The surface this binder covers is a largely hydrophobic patch of helices, bordered by the N-terminal loop, on an HD/PDEase domain-containing protein from Phycisphaerae. The binder is a 63-residue miniprotein that lays two helices across it.

Target sequence: MTLFSADGMPGGRVVGAEGAFFQEAVNYAARAHRSQLRKDGNTPYVAHVVRCAMTVSWVFGCDDKLAILAAILHDTIEDTTTDYDDIAERFGVGVADCVAALTKNMAMPELPREREYDQRIASGPWQARLVKLADVYENLCDLGDMPAEQRAKKTSDALDRARRALKLAQGERASNAAIARGCEALEKLVATF

Starting design: QSSSSTAREFFLEYIEYVKEIIEELEEELEDGGDGEESKELKKVIQKYKNSLKSFLNIKAKGQ

Modelled complex:
């Protein structure tokens, strides 16, 4: 059973063309992730991607439609049967490029895979770096639901990923206000650990 | 109108939609028995409540 259902949203509650794009993206992600749960075994995975998009909008103060759509869709290629063309046809090449930059190459061994992933994010659209900041931010927020015995290692791993994301975005802080706000928010959250 | 306004409005409506779903499911639970169907419904309600709590936390952090 899919927890947010294939719809995930009330029909007709958001007016305007941009609201329809956001609703379609959430509906797509809900269907693509329909059997997937967060590590707590209880929370639907689509909630993670919606929280990432909320973080971009509300916490980072970013209005960029491409960044918000990319946040909603960022795990669909990696975790589901979705490919680049599925996203490009529905949401445009810009969104597809961002999601592709955020997708690990699982055909590679882990260590070169992580380096290649960082290199793609670094060379990708700026929205990919913003979404990565939101992803690690949300994962840090989510740690409280984890059993205490496992939390120390998971916290250490999550903090390392957050520091990597900050390093990737550092060069744009002076020239991109959303990146600056995202980095600041993430640094404040990291400091609470 | 701006895209910031549209996206923020979308997420506010999404939160209200989730609240409505929880209310409808809780009414259904009150009408049901204590069998396997009610146990599964309780799990679904809890999953939506967990999601709602996290959405409200992010909304508060953005204010």
């Amino acid at each position: 059973m899919t927890l947010f259902s294939a719809d995930g949203m009330p029909g007709g509650r958001v007016v305007g063309a941009e609201g329809a794009f956001f609703q379609e993206a959430v509906n797509y992600a809900a269907r693509a992730h329909r059997s997937q749960l967060r590590k707590d075994g209880n929370t639907p995975y689509v909630a993670h991607v919606v929280r990432c998009a909320m973080t971009v909008s509300w916490v980072f103060g970013c209005d960029d439609k491409l960044a918000i759509l990319a946040a909603i869709l960022h795990d669909t290629i990696e975790d589901t049967t979705t490919d680049y063309d599925d996203i490009a046809e529905r949401f445009g090449v810009g969104v597809a490029d961002c999601v592709a930059a955020l997708t690990k190459n699982m055909a590679m061994p882990e260590l070169p895979r992580e380096r290649e992933y960082d290199q793609r994010i670094a060379s990708g659209p700026w929205q990919a770096r913003l979404v990565k900041l939101a992803d690690v931010y949300e994962n840090l927020c989510d740690l409280g639901d984890m059993p205490a015995e496992q939390r120390a290692k998971k916290t250490s791993d999550a903090l390392d990923r957050a520091r990597r994301a900050l390093k990737l975005a550092q060069g744009e802080r002076a020239s991109n206000a959303a990146i600056a706000r995202g980095c600041e928010a993430l640094e404040k959250l990291v400091a609470t650990f | 109108q701006s895209s910031s306004s549209t996206a923020r409005e979308f997420f506010l409506e999404y939160i209200e939609y989730v609240k409505e779903i929880i209310e409808e499911l809780e009414e259904e639970l009150e009408d049901g028995g204590d069998g396997e169907e009610s146990k599964e419904l309780k799990k679904v309600i809890q999953k939506y409540k967990n999601s709602l709590k996290s959405f409200l936390n992010i909304k508060a952090k953005g204010q």

All the structures and binding effects here come from computational prediction, and none is measured. Each variant is built on the working design, meaning the best one so far.

Start with Leu12Asn, in the binder's first helix, where the leucine rests against the target's Trp58. Against the starting design, this variant wins on predicted affinity and becomes the working design. The asparagine only grazes Trp58, and a few second-helix contacts drop away, so the contacts don't explain the gain. A polar residue may simply suit this edge position.

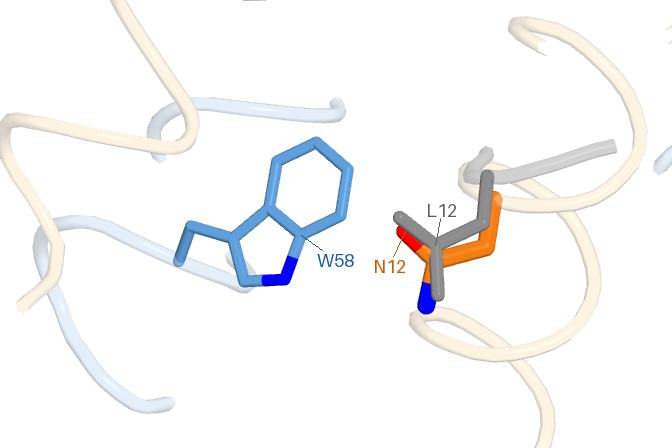
Leu12Asn beside target Trp58, with the old side chain in gray, the new one in orange and target residues in blue. Only one of the repeated predictions is pictured each time, with dashes for its possible hydrogen bonds; the description keeps to bonds found in a majority of the models.

The next variant pairs Glu13Trp with Tyr48Phe. Glu13 forms a salt bridge with target Arg13 and touches Val15, while Tyr48, in the second helix, lies along target Thr2, Leu3 and Phe4 and hydrogen-bonds to the Leu3 backbone. The variant is expected to lose affinity. Trp13 settles against target Pro10, Phe48 has no lasting contact, and binder Glu20 also loses its bridge to Arg13. Both helices seem to loosen their hold on the N-terminal loop, though neither change can be blamed individually.

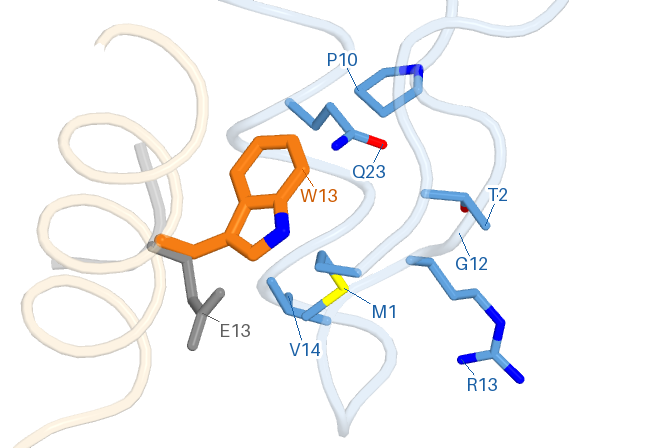
Glu13Trp near target Pro10, Arg13 and Val14.

Phe11Ile comes with Lys47Arg. Phe11 sits among target Ala53, Met54, Ser57, Trp58 and Ile68, and Lys47 touches target Asn42. With these changes, predicted binding weakens sharply. Arg47 adds a hydrogen bond to the Asn42 backbone, but Ile11 no longer reaches Ser57 or Ile68, and binder Ile15 comes off Met54 and Trp58. My guess is that a shorter, branched side chain underfills the space the ring occupies.

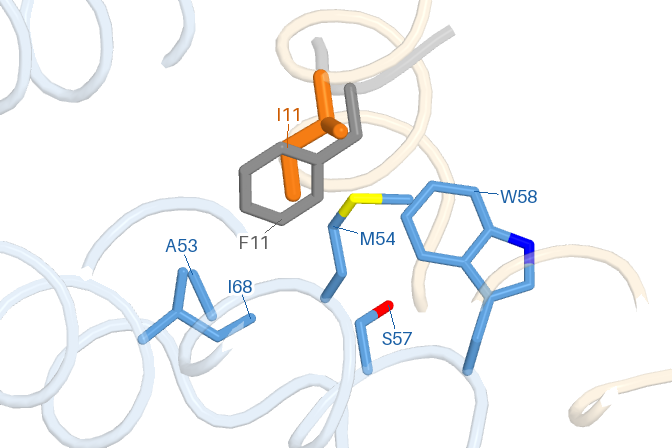
Phe11Ile among target Ala53, Met54, Ser57, Trp58 and Ile68.

Now take Arg8His with Lys59Tyr. Both original residues lean on target Trp58, and Arg8 also hydrogen-bonds to the backbone of target Ser57. The prediction for this pair: worse. Both new rings still touch Trp58, and His8 hydrogen-bonds to Ser57, although the backbone bond is gone and binder Tyr48 lets go of target Leu3. Long, flexible, positive side chains may fit this rim better, but the two effects can't be separated.

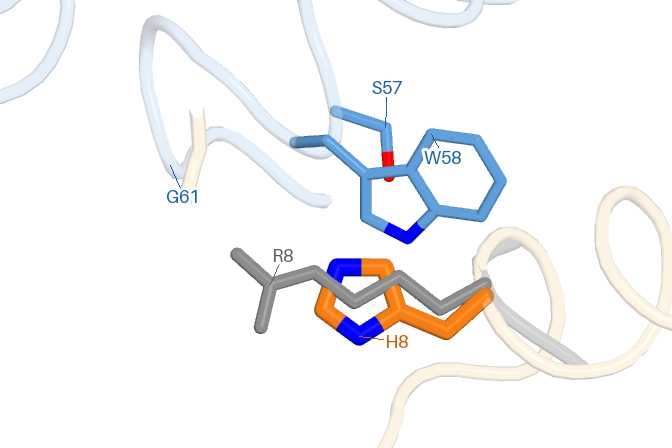
Arg8His next to target Ser57, Trp58 and Gly61.

Ala7Trp replaces a methyl group that nestles against target Phe22 and Ile68. With this change, the modelled complex forms far less readily. No reliable binding arrangement emerges, so there are no new contacts to read. The helix probably lies too close to the target here to accommodate an indole ring.

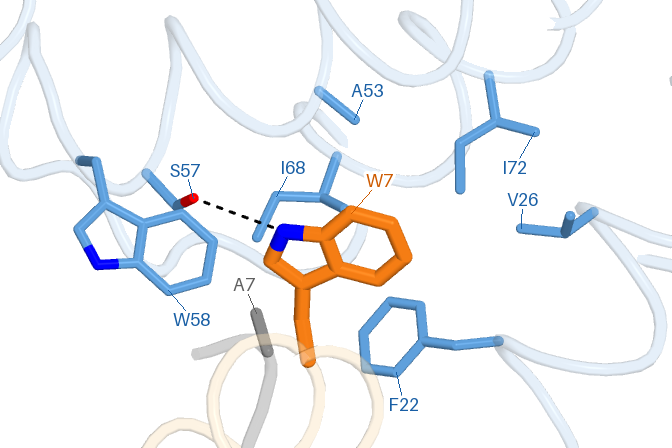
Ala7Trp in the region of target Phe22, Val26 and Ile68.

Glu13Lys reverses the charge that pairs with target Arg13, at a position also touching target Val15. In simulations, this variant binds about as favorably as the working design, which stays in place. Lys13 keeps the Val15 contact and gives up the salt bridge, while binder Val18 and Tyr48 pick up target Met9. The bridge looks dispensable, perhaps because water competes for exposed charges.

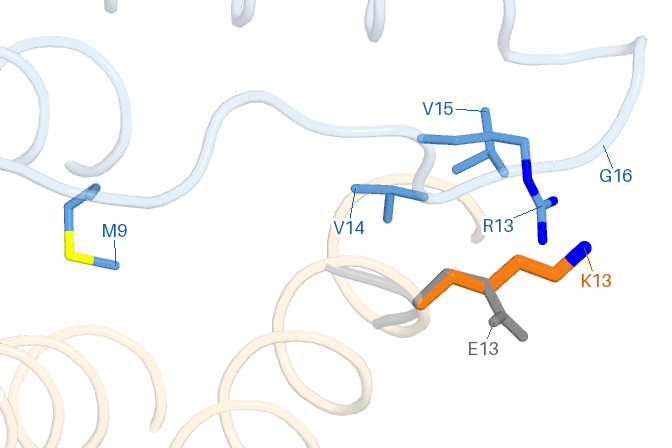
Glu13Lys alongside target Arg13, Val14 and Val15.

Tyr17Lys and Tyr48Val together replace two rings on the target's N-terminal loop. Tyr17 covers Leu3, Met9, Pro10 and Arg13 there, and Tyr48 covers Thr2 through Phe4. Against the working design, the variant roughly ties on predicted affinity and isn't adopted. Lys17 keeps only Pro10, Val48 makes no persistent contact, and both salt bridges to Arg13 disappear. These loop contacts apparently contribute less than their extent suggests. That also means their loss alone is a poor explanation for the Glu13Trp and Tyr48Phe result.

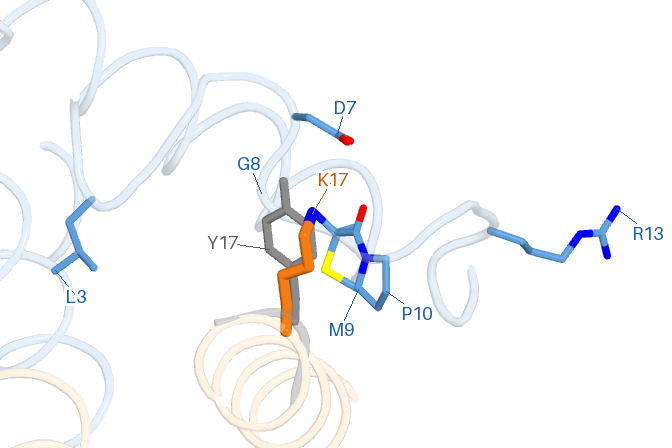
Tyr17Lys by target Leu3, Met9, Pro10 and Arg13.

Another variant combines Glu9Met and Ile21Thr in the first helix. Glu9 has no regular partner on the target, and Ile21 touches target Leu3. It is predicted to keep about the same affinity, so the working design stands. Neither new residue holds on to the target, and the second helix trades a few contacts. Both positions are probably peripheral.

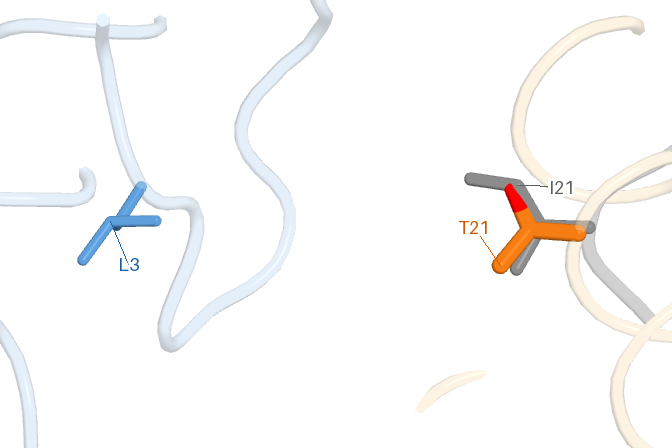
Ile21Thr near target Leu3.

Phe11His arrives with Ile58Leu. Phe11 occupies the pocket between target Ala53, Met54, Ser57, Trp58 and Ile68, while binder Ile58 rests on target Arg51 and Met54. When both are applied, binding should weaken greatly, according to the model. The binder shifts position, with His11 touching only Met54 and Leu58 only Arg51. Histidine is smaller and more polar than phenylalanine, so it plausibly fits this greasy pocket poorly, though Leu58 may share the blame.

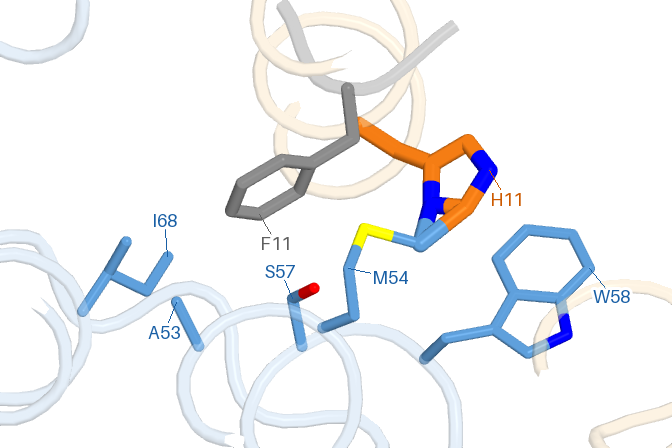
Phe11His with target Ala53, Met54, Ser57, Trp58 and Ile68 around it.

Gln1Ala and Leu25Ile alter the binder's N-terminus and first helix, where neither residue consistently touches the target. The computed call: no real difference, and the working design is retained. The replacements also stay clear of the target, as you might expect of modest changes outside the interface.

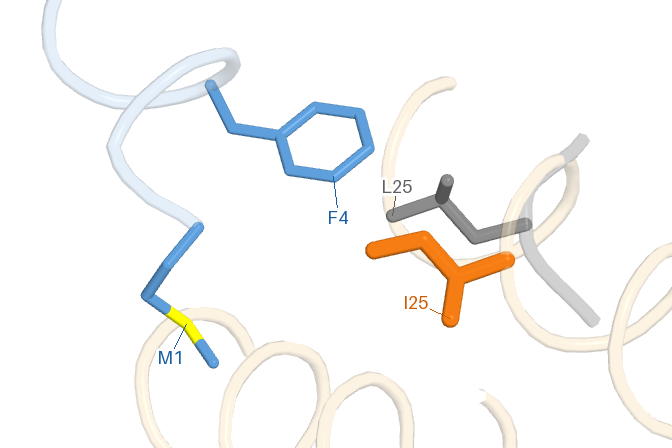
Leu25Ile, shown with target Met1 and Phe4.

Consider Glu13Asp with Ile15Glu. Glu13 pairs with target Arg13 and touches Val15, and binder Ile15 sits against target Met54 and Trp58. After these changes, the complex is predicted to form much less readily. The model cannot place the binder with confidence. Since position 13 tolerates even lysine, the likelier cause is Glu15, which brings a charge to a hydrophobic surface, but it isn't tested alone.

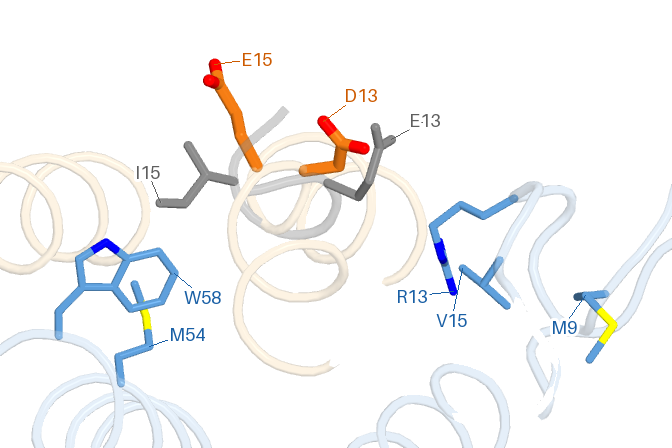
Glu13Asp and Ile15Glu, with target Arg13, Val15, Met54 and Trp58.

Tyr14Glu changes a first-helix ring that lies against target Phe4, Met9, Val26 and Val50. In simulations, this variant binds far less favorably than the working design. Glu14 leaves those partners to hydrogen-bond with target Thr2, the binder moves, and binder Ile15 loses target Met54. A carboxylate is costly to strip of water, and it probably cannot replace the ring's broad nonpolar contact.

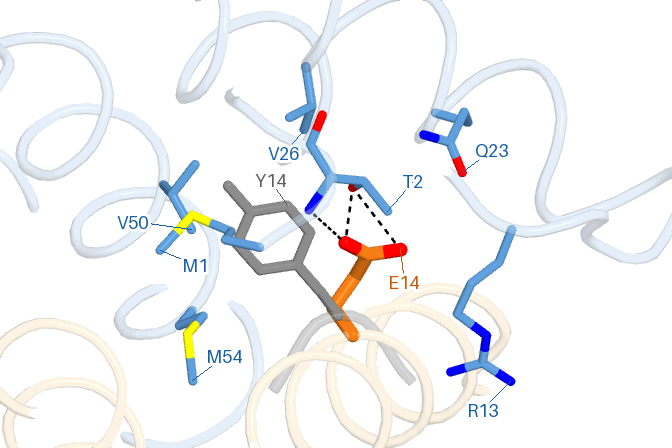
Tyr14Glu amid target Thr2, Val26, Val50 and Met54.

Phe10Leu swaps one hydrophobic residue for another, where the binder's ring meets target Met9, Val14, Phe22, Gln23 and Val26. Against the working design, it loses heavily on predicted affinity. Leu10 retains Met9, Phe22 and Gln23 but misses both valines, and binder Phe11 slips away from target Ile68. Hydrophobicity alone seems insufficient here, with the ring's size and shape helping to seat the helix.

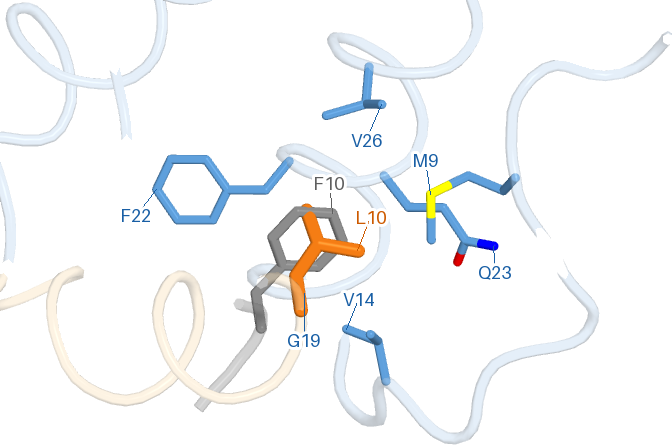
Phe10Leu among target Met9, Val14, Phe22, Gln23 and Val26.

Phe11Glu is paired with Asn12Leu, which restores the starting residue. Phe11 fills its pocket by target Met54, Trp58 and Ile68, and Asn12 just brushes Trp58. The variant is expected to lose a great deal of affinity. No dependable model of the complex results. The starting design is modelled at this site with Leu12 present, so a charge in the Phe11 pocket is the more plausible cause.

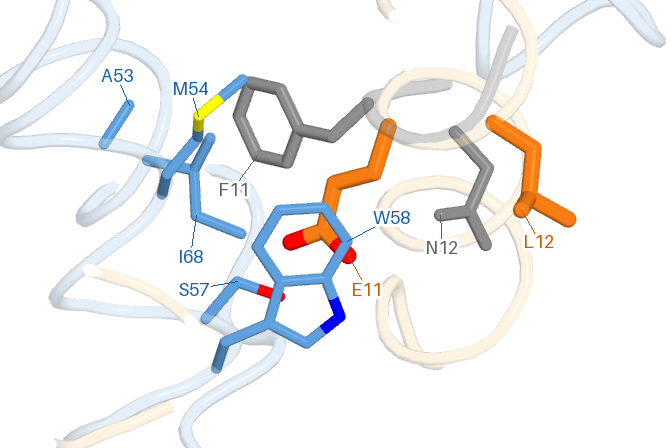
Phe11Glu and Asn12Leu, laid onto the earlier design's pose beside target Met54, Trp58 and Ile68.

Phe10Pro replaces the ring held between target Met9, Val14, Phe22, Gln23 and Val26. With proline there, predicted binding weakens drastically. The binder finds no convincing placement. Proline offers much less surface and lacks the backbone NH that a helix uses for hydrogen bonding, so it may disturb both the packing and the helix.

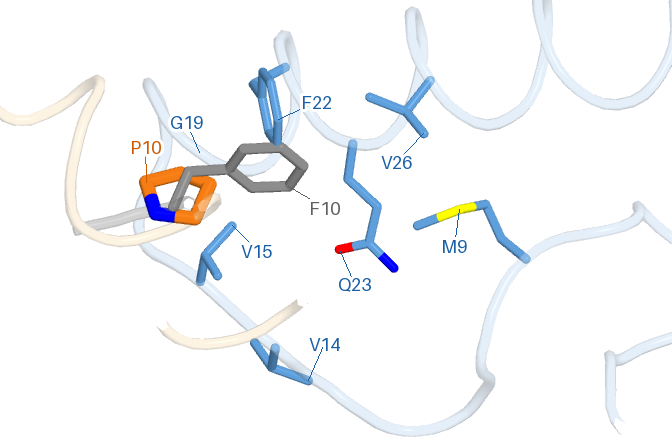
Phe10Pro facing target Met9, Val14, Phe22 and Val26.

Val44Ile and Lys47Val both lie in the second helix, where Val44 hardly reaches target Met1 and Lys47 touches target Asn42. The computed call: better, and this becomes the working design. Ile44 now rests on Met1, and Val47 keeps Asn42 while adding target Leu3. Extra nonpolar contact with the target's N-terminus is a reasonable explanation, though the credit belongs to the pair.

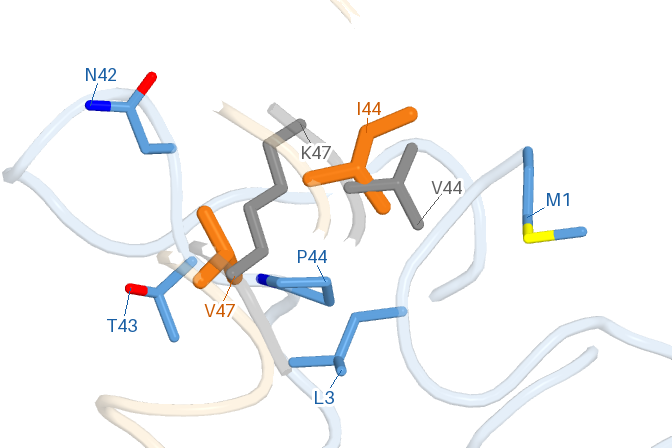
Lys47Val and Val44Ile near target Met1, Leu3 and Asn42.

That design is the overall best, carrying Leu12Asn, Val44Ile and Lys47Val. It is predicted to bind far better than the start, with a confidently modelled interface.

Final design: QSSSSTAREFFNEYIEYVKEIIEELEEELEDGGDGEESKELKKIIQVYKNSLKSFLNIKAKGQ

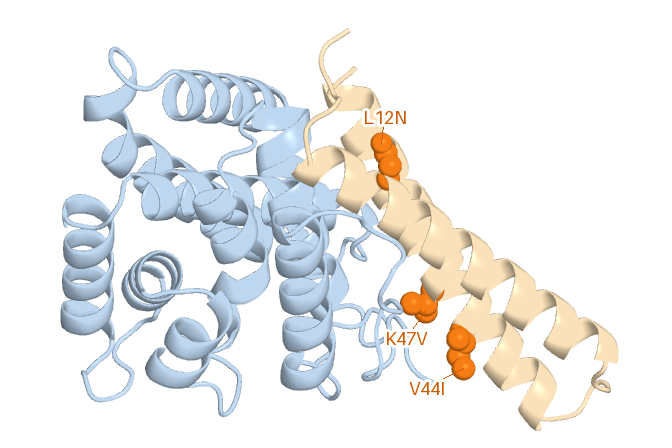
The whole final complex, with the target in pale blue, the binder in pale orange and side chains that differ from the start as orange spheres.

For this target, the predictions favor a hydrophobic face on the binder's first helix. They favor Phe10 against target Phe22 and Val26, Tyr14 against target Met9 and Val50, and a small residue such as alanine at position 7. With evidence only from paired changes, they also favor Phe11 in the pocket by target Met54, Trp58 and Ile68, and nonpolar Ile15 beside it. Around that core, they prefer asparagine to leucine at binder position 12, the Ile44 and Val47 pair against target Met1 and Leu3, and keeping Arg8 and Lys59 by target Trp58. The salt bridges to target Arg13 and the binder's tyrosines at 17 and 48 look more negotiable. What the predictions discourage is bulk at position 7, smaller side chains at 10 and 11, proline in that stretch of helix, and negative charge at 11, 14 or 15.